The surface this nanobody covers is a patch of beta strands, with a loop and short helices carrying acidic side chains along its edges. It belongs to a Rieske domain-containing protein from Corynebacterium. Every structure and every effect on binding that we discuss is computed rather than measured.

Here is the target: MTHLVLIAAVDELSPGTIRVFPREDTGLGAPLALVRDLNGEFHAVEDSCPHVGASFGRGVVHPDAVIECPLHHGLWCLRSGDAVRYPARTPAKIRRVEVREGGVWVSAGG

And here is the starting nanobody: QVQLQESGGGLVQAGGSLRLSCAASGNTAGLGSMGWYRQAPGKEREFVAAISRRGSTAYADSVKGRFTISRDNAKNTVYLQMNSLKPEDTAVYYCASGSLEYWGQGTQVTVSS

Modelled complex:
């Protein structure tokens, strides 16, 4: 059984925003960046830029579910984790997200 | 290990109220979100409400507006305030960690018409 944990209510994030959750808030093995893209869809990525480990939390949300790391401006696809623009090369770690019951739920553990 | 213990169940007339508590003990430092589930005889267990560590909440449609989940992190306790109870709310209510790894033993709520 895939299990999910509630991390936020849907109305807590505006489109184009990023919120970081420490491990203690979610019970996951690493900090999580929750992103609401410009179309209003939610995505979750481990909050460690694969380039040098910077947090995505002060990054930029671009069209087509792409996130920019704030430190060296690499781009990653939030759906697949694929690197999009140098210095991004290693894929980002994507976590499953579901929106239900007015909440945003993310897969716990692995 | 974490142990979850529910309390506050009982028999109540339709339209009445009950407050359930779920006390967590043991190694609770890693507990994040918590939730309430219920199971009526002959039915599958269903989601009732959840609360994140920061206090964000989610509710099943069948209980929205009537039930309120809350938590006191200092006491490691989660509450379910159940108002305007209906006979269809009759069930065993379980507290669970958000990962569903830990469950309480359940507390019976019976709502008579």
């Amino acid at each position: 059984m895939t299990h999910l944990v509630l991390i936020a209510a849907v109305d807590e994030l505006s489109p184009g925003t990023i919120r970081v959750f420490p491990r203690e808030d979610t019970g996951l093995g690493a900090p999580l960046a929750l992103v609401r893209d410009l179309n209003g869809e939610f995505h979750a990525v481990e909050d460690s830029c694969p380039h040098v480990g910077a947090s995505f939390g002060r990054g930029v949300v671009h069209p087509d579910a792409v996130i920019e790391c704030p430190l060296h401006h690499g781009l990653w696809c939030l759906r697949s984790g694929d690197a999009v623009r140098y210095p991004a090369r290693t894929p980002a770690k994507i976590r499953r997200v579901e929106v239900r019951e007015g909440g945003v739920w993310v897969s716990a553990g692995g | 290990q974490v142990q979850l213990q529910e309390s506050g169940g009982g028999l109540v007339q339709a339209g009445g109220s009950l407050r359930l508590s779920c006390a967590a003990s043991g190694n609770t430092a890693g507990l994040g979100s918590m939730g309430w589930y219920r199971q009526a005889p002959g039915k599958e267990r269903e989601f009732v409400a959840a609360i994140s560590r920061r206090g964000s909440t989610a509710y099943a449609d069948s209980v929205k507006g009537r039930f309120t989940i809350s938590r006191d992190n200092a006491k490691n306790t989660v509450y379910l305030q159940m108002n305007s109870l209906k006979p269809e709310d009759t069930a065993v209510y379980y507290c669970a960690s958000g990962s569903l790894e830990y469950w309480g033993q359940g507390t019976q709520v019976t709502v008579s018409s």

We number each chain sequentially, without an antibody numbering scheme. Each design is compared with the best so far, which we call the working design.

We begin in CDR2 with p.Ser56Arg. The serine rests on the target's Ala8 and hydrogen-bonds to its Glu12. This design scores far below the starting one, and no reliable pose emerges. Arginine might seem a natural partner for glutamate, but it is probably too long for a place where serine already reaches.

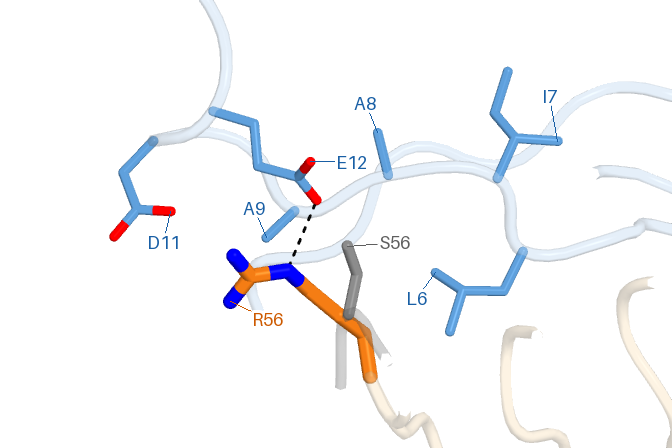
The change p.Ser56Arg near the target's Ala8 and Glu12, with the old side chain gray, the new one orange and target residues blue. The close-ups each come from a single predicted structure, whose polar contacts are dashed; the text counts only contacts that most of the models share.

Nearby, p.Ser52Asn replaces a serine lying against the target's Leu6 and Ile7. The result scores below the working design, and its placement is uncertain. A larger amide may fit poorly so close to the strand.

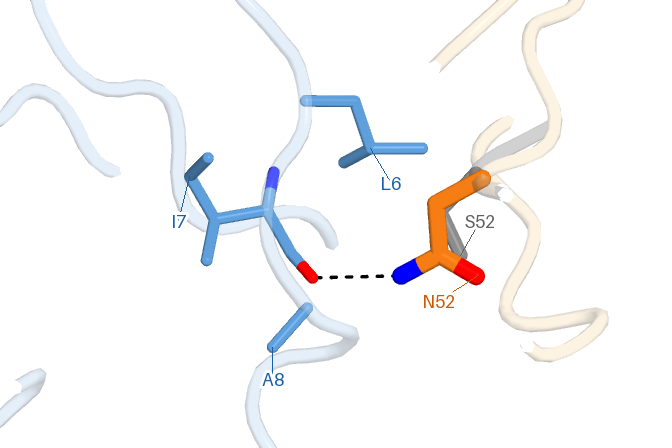
The change p.Ser52Asn beside the target's Leu6, Ile7 and Ala8.

In CDR3, p.Ser99Asn alters a residue that only grazes the target's His3, Val5 and Ala108. It scores above the working design and takes its place. Asn99 makes a hydrogen bond involving backbone with His3, which plausibly secures a loosely held edge of the interface.

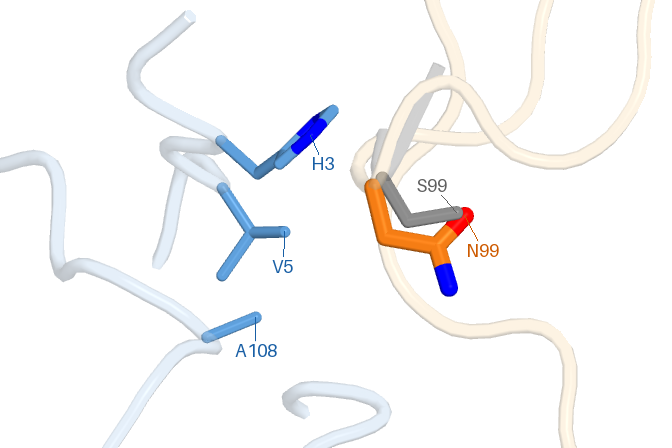
The change p.Ser99Asn with the target's His3, Val5 and Ala108.

With p.Arg53Asn we exchange a CDR2 arginine that leans on the target's Glu24 and hydrogen-bonds to its backbone. The design scores level with the working design, so arginine stays. Asn53 hydrogen-bonds to the target's Asp25 instead, suggesting that one polar contact can stand in for another here. The binder's Asp61 also sits near the like-charged target Glu101.

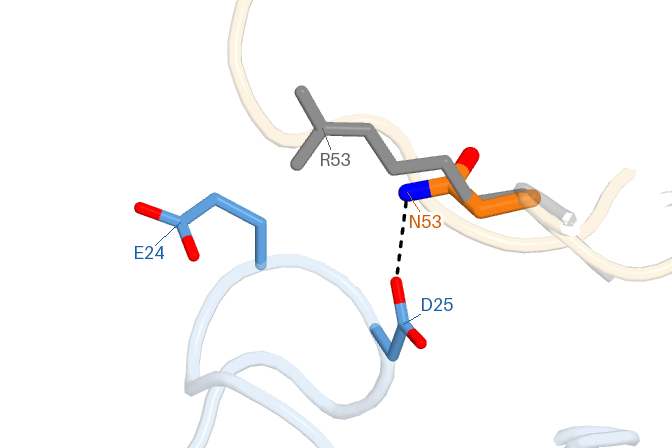
The change p.Arg53Asn next to the target's Glu24 and Asp25.

Now we take p.Gly32Glu and p.Leu100Ile together. Gly32, in CDR1, has no lasting contact, while Leu100, in CDR3, brushes the target's His3. The pair scores above the working design, and both are carried forward. Glu32 lies against the target's Asp25, Thr26 and Gly27, and both Ile100 and Asn99 pack against His3. The binder's Ser33 gains contact with Val5 and a hydrogen bond to the Leu6 backbone, though its Ala50 slips off Leu6. A closer overall fit may be the reason, but we cannot credit either change alone.

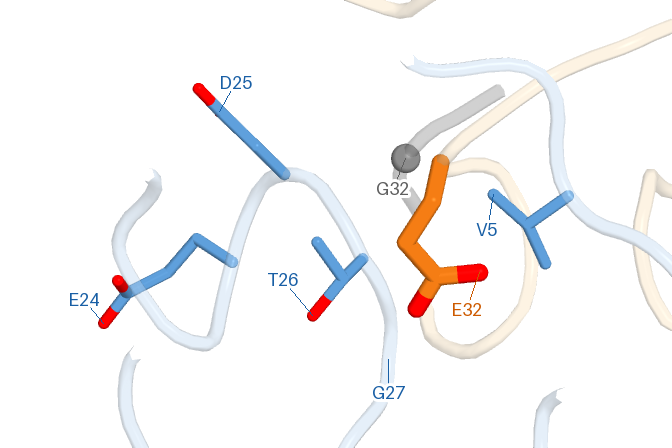
The change p.Gly32Glu facing the target's Asp25, Thr26 and Gly27.

Another pair is p.Arg54Phe with p.Tyr59His, both in CDR2. Arg54 touches the target's Phe21 and forms a salt bridge with Asp25, while Tyr59 skims Glu101. Together they score far below the working design. Phe54 still meets Phe21 and Asp25 but cannot pair charges, and His59 remains marginal. The binder's Ser33 loses Val5 and its hydrogen bond, and Ser52 loses Ile7.

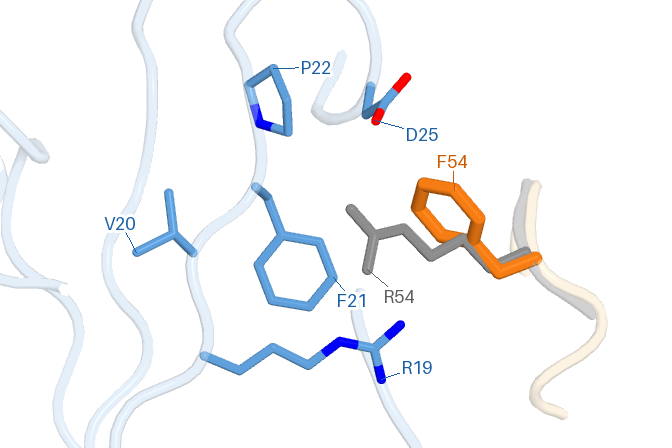
The change p.Arg54Phe near the target's Phe21 and Asp25.

What does p.Arg54Phe do alone, replacing that same partner of Phe21 and Asp25? It too scores far below the working design, this time without a dependable pose. This change is therefore enough for a large drop, most likely because the salt bridge is gone.

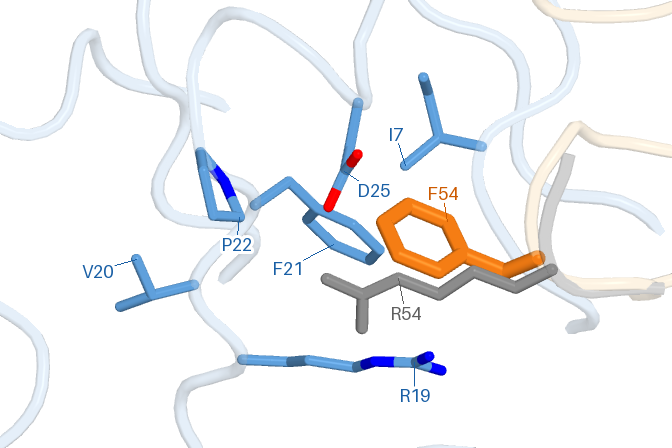
The change p.Arg54Phe alone, with the target's Arg19, Phe21 and Asp25.

Back in CDR1, p.Ser33Tyr replaces the serine that touches the target's Val5 and Leu6 and hydrogen-bonds to the Leu6 backbone. We get a design that scores far below the working one and cannot be placed with confidence. There is probably no room for a ring so near the strand.

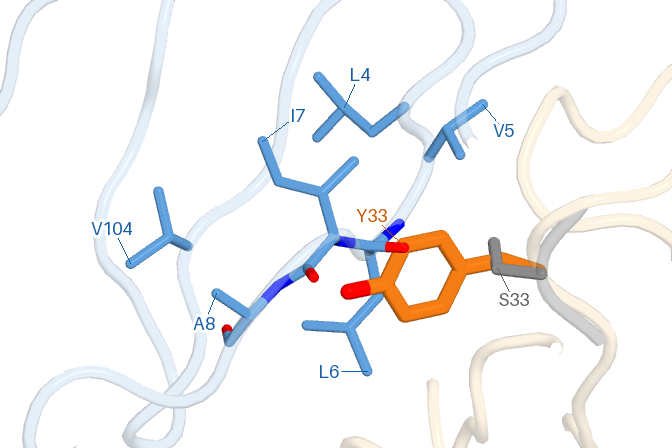
The change p.Ser33Tyr laid onto the earlier design's pose, by the target's Val5 and Leu6.

The change p.Ala50Ser adds a hydroxyl to a CDR2 alanine resting on the target's Trp105. It scores far below the working design, with no settled binding mode. Burying a polar group against the tryptophan, perhaps without a hydrogen-bond partner, could be costly.

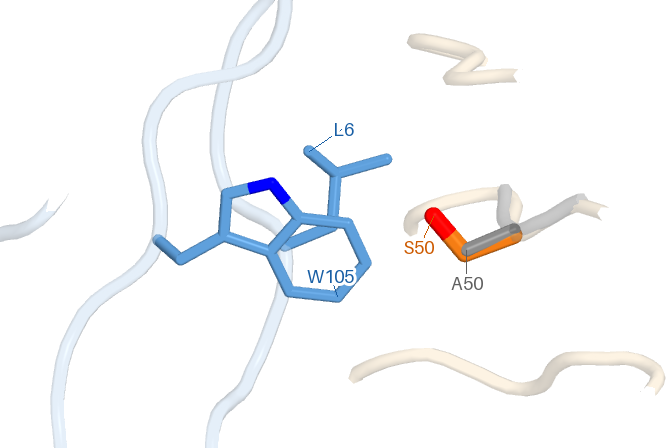
The change p.Ala50Ser laid onto the earlier design's pose, by the target's Leu6 and Trp105.

Next come p.Ser56Leu and p.Ile100His. The serine contacts the target's Ala8 and Glu12, and the isoleucine contacts His3. This combination scores far below the working design and yields no trustworthy pose. Leucine, bulky and unable to hydrogen-bond to Glu12, would fit our earlier suspicion about position 56, but the histidine may contribute too.

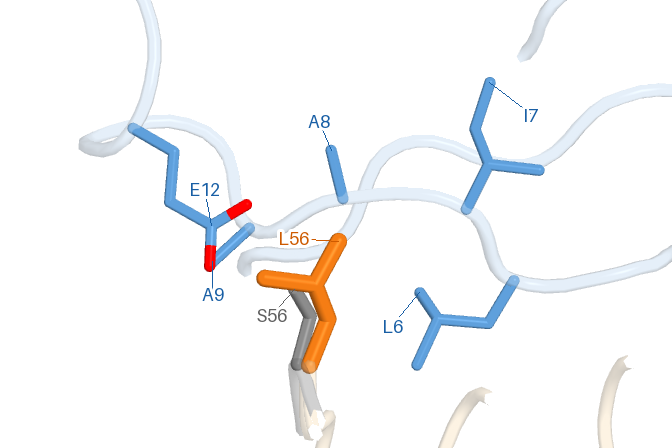
The change p.Ser56Leu laid onto the earlier design's pose, near the target's Ala8 and Glu12.

We return to p.Ala50Ser, now with p.Tyr59Ile, where the old residues respectively rest on the target's Trp105 and graze its Glu101. The design scores below the working one. Ser50 keeps the Trp105 contact, the binder's Ala58 joins it, and the backbone of Ile59 hydrogen-bonds to that of Glu101. The binder's Ser33, however, loses Val5 and Leu6. Isoleucine seems to soften the cost of Ser50 without cancelling it.

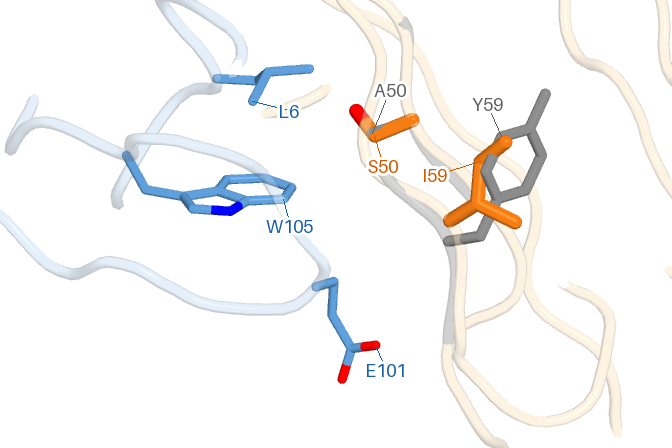
The changes p.Ala50Ser and p.Tyr59Ile with the target's Leu6, Glu101 and Trp105.

Consider p.Ser52Ile, at the serine touching the target's Leu6 and Ile7. It scores far below the working design, and the pose is unresolved. Isoleucine matches those neighbours chemically, so taken with the asparagine result, this points to size as the likely limit.

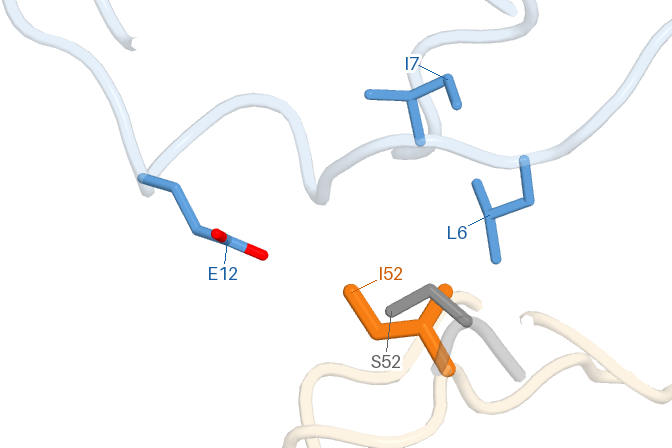
The change p.Ser52Ile beside the target's Leu6 and Ile7.

Then we combine p.Ala50Arg with p.Gly98Ser. Ala50 sits on the target's Trp105, and Gly98, in CDR3, lightly touches His3, Leu4 and Val5. The outcome is a design scoring far below the working one, with no convincing placement. Either change could crowd the strands, and we cannot separate their effects.

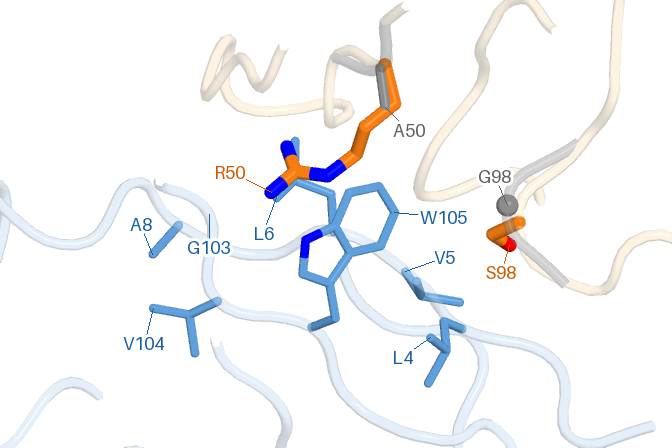
The changes p.Gly98Ser and p.Ala50Arg laid onto the earlier design's pose, near the target's Leu4, Val5, Leu6 and Trp105.

On its own, p.Gly98Asp gives a side chain to that glycine beside His3, Leu4 and Val5. This scores far below the working design. Asp98 touches the same residues just as faintly, while the binder's Ser52 loses Ile7 and Asn99 no longer packs against His3. The loop may need glycine's small size or backbone freedom.

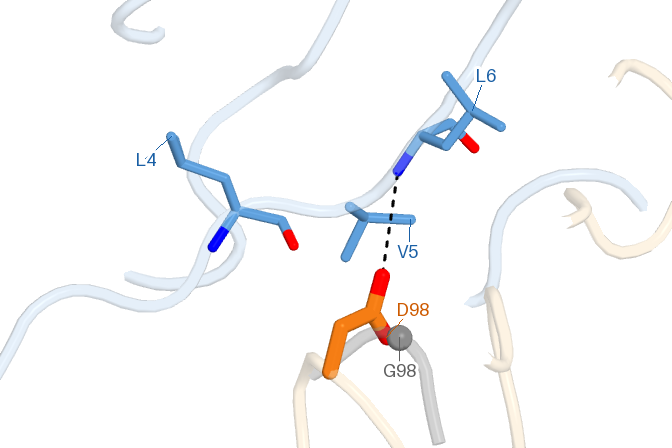
The change p.Gly98Asp near the target's Leu4, Val5 and Leu6.

With p.Arg53Tyr we revisit the arginine that hydrogen-bonds to the target's Glu24 backbone and here touches Asp25. Tyrosine scores below the working design. It stays against Asp25 but lacks the hydrogen bond. The binder's Arg54 gains a bond to the Val20 backbone, while Ser33 loses packing against Leu6. Since asparagine was tolerated, the missing hydrogen bond or the ring's bulk probably matters more than charge.

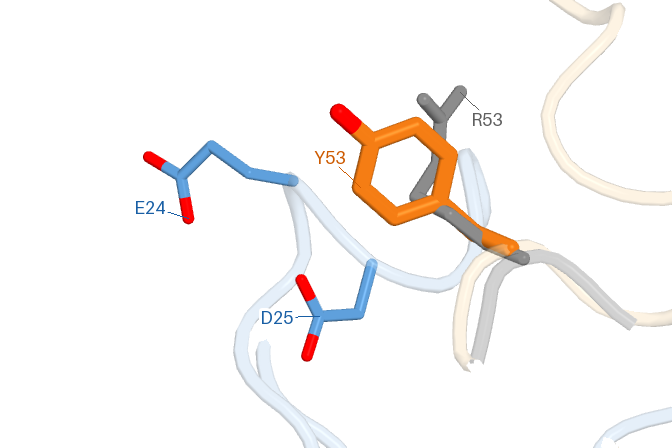
The change p.Arg53Tyr next to the target's Glu24 and Asp25.

In the design with p.Ser52Thr and p.Gly98Met, we replace the serine on the target's Leu6 and Ile7 and the glycine skirting His3 to Val5. It scores far below the working design. Thr52 keeps the serine's contacts and Met98 reaches Trp105, but the binder's Ser33 stops packing against Val5 and Leu6, and Arg53 loses its hydrogen bond. Added bulk at either site may shift the nanobody.

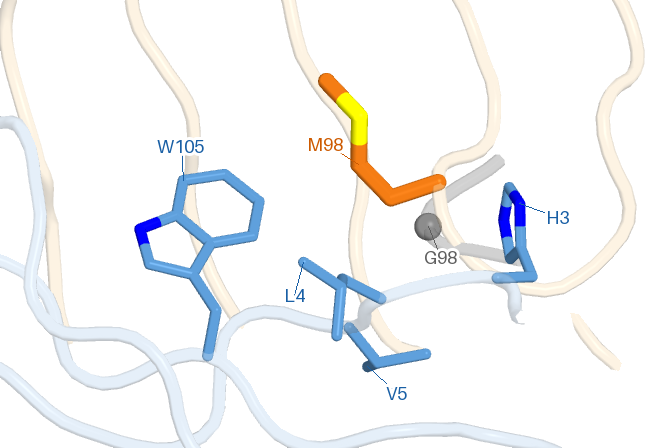
The change p.Gly98Met with the target's His3, Leu4, Val5 and Trp105.

The change p.Glu32Asn concerns the CDR1 glutamate lying along the target's Asp25, Thr26 and Gly27. This one scores above the working design and replaces it. Asn32 touches Val5 and Asp25, and the binder's Arg53 trades its hydrogen bond for packing against Glu24. Removing a negative charge beside Asp25 probably relieves repulsion while preserving contact.

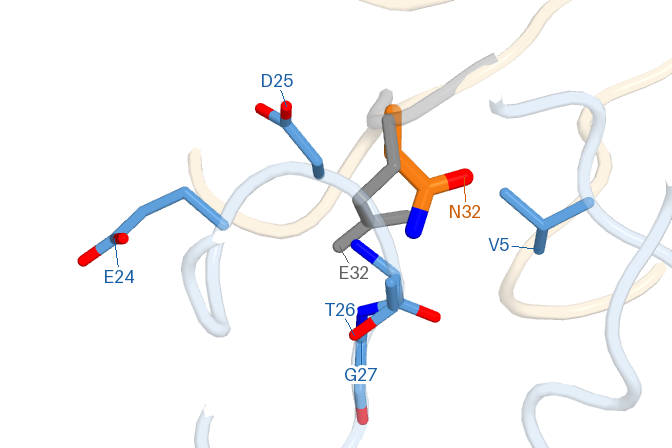
The change p.Glu32Asn among the target's Val5, Glu24 and Asp25.

With p.Tyr59Val we shorten the tyrosine that skims the target's Glu101. The design scores neither above nor below the working one to any real degree, and tyrosine stays. As with isoleucine, a backbone-to-backbone hydrogen bond forms with Glu101, and the binder's Ala58 reaches Trp105. These contacts do not explain the lack of gain.

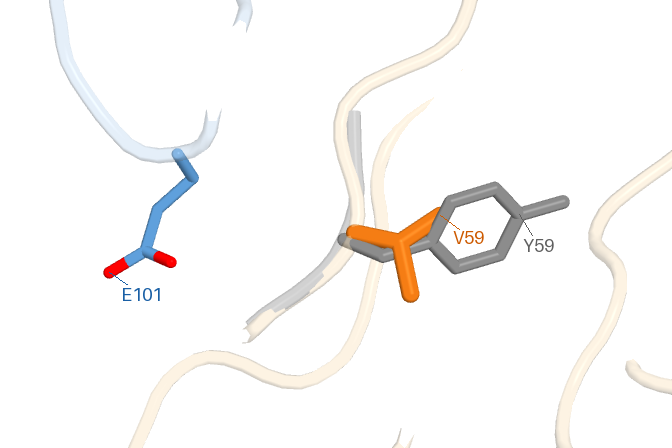
The change p.Tyr59Val beside the target's Glu101.

Our best design thus carries p.Gly32Asn, p.Ser99Asn and p.Leu100Ile. It scores far above the start, and its interface is predicted with confidence.

Here is its sequence: QVQLQESGGGLVQAGGSLRLSCAASGNTAGLNSMGWYRQAPGKEREFVAAISRRGSTAYADSVKGRFTISRDNAKNTVYLQMNSLKPEDTAVYYCASGNIEYWGQGTQVTVSS

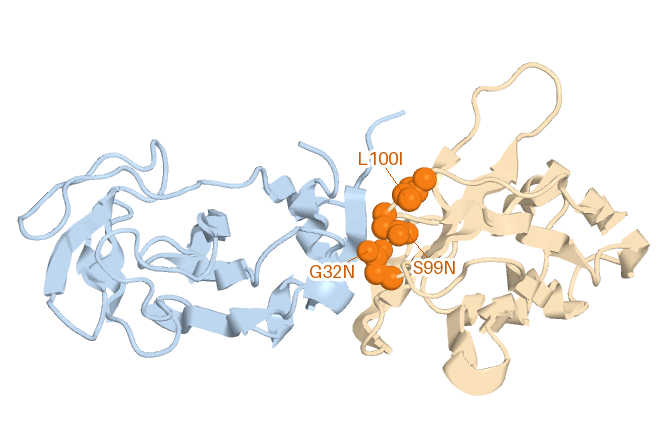
The whole final complex, with the target pale blue, the binder pale orange and side chains that differ from the start as orange spheres.

So what does this target want? The predictions favor small binder residues against its strands: Ser33 on Val5 and Leu6, Ala50 on Leu6 and Trp105, Ser52 on Leu6 and Ile7, and Ser56 on Ala8, within hydrogen-bonding reach of Glu12. The binder's Phe47 and Ala58 complete the cover around Glu101, though neither was varied.

Facing the target's acidic Glu24 and Asp25, the predictions favor Arg54 for its salt bridge, arginine or asparagine at 53, and neutral asparagine over glutamate at 32. In CDR3 they favor Gly98 and Asn99, with Ile100 supported only as part of a pair, although none of these is among the final model's main contacts. Position 59 accepts tyrosine or valine. What they advise against is extra bulk at binder positions 33, 52, 56 and 98, a polar group at 50, and an aromatic ring in place of either arginine at 53 or 54.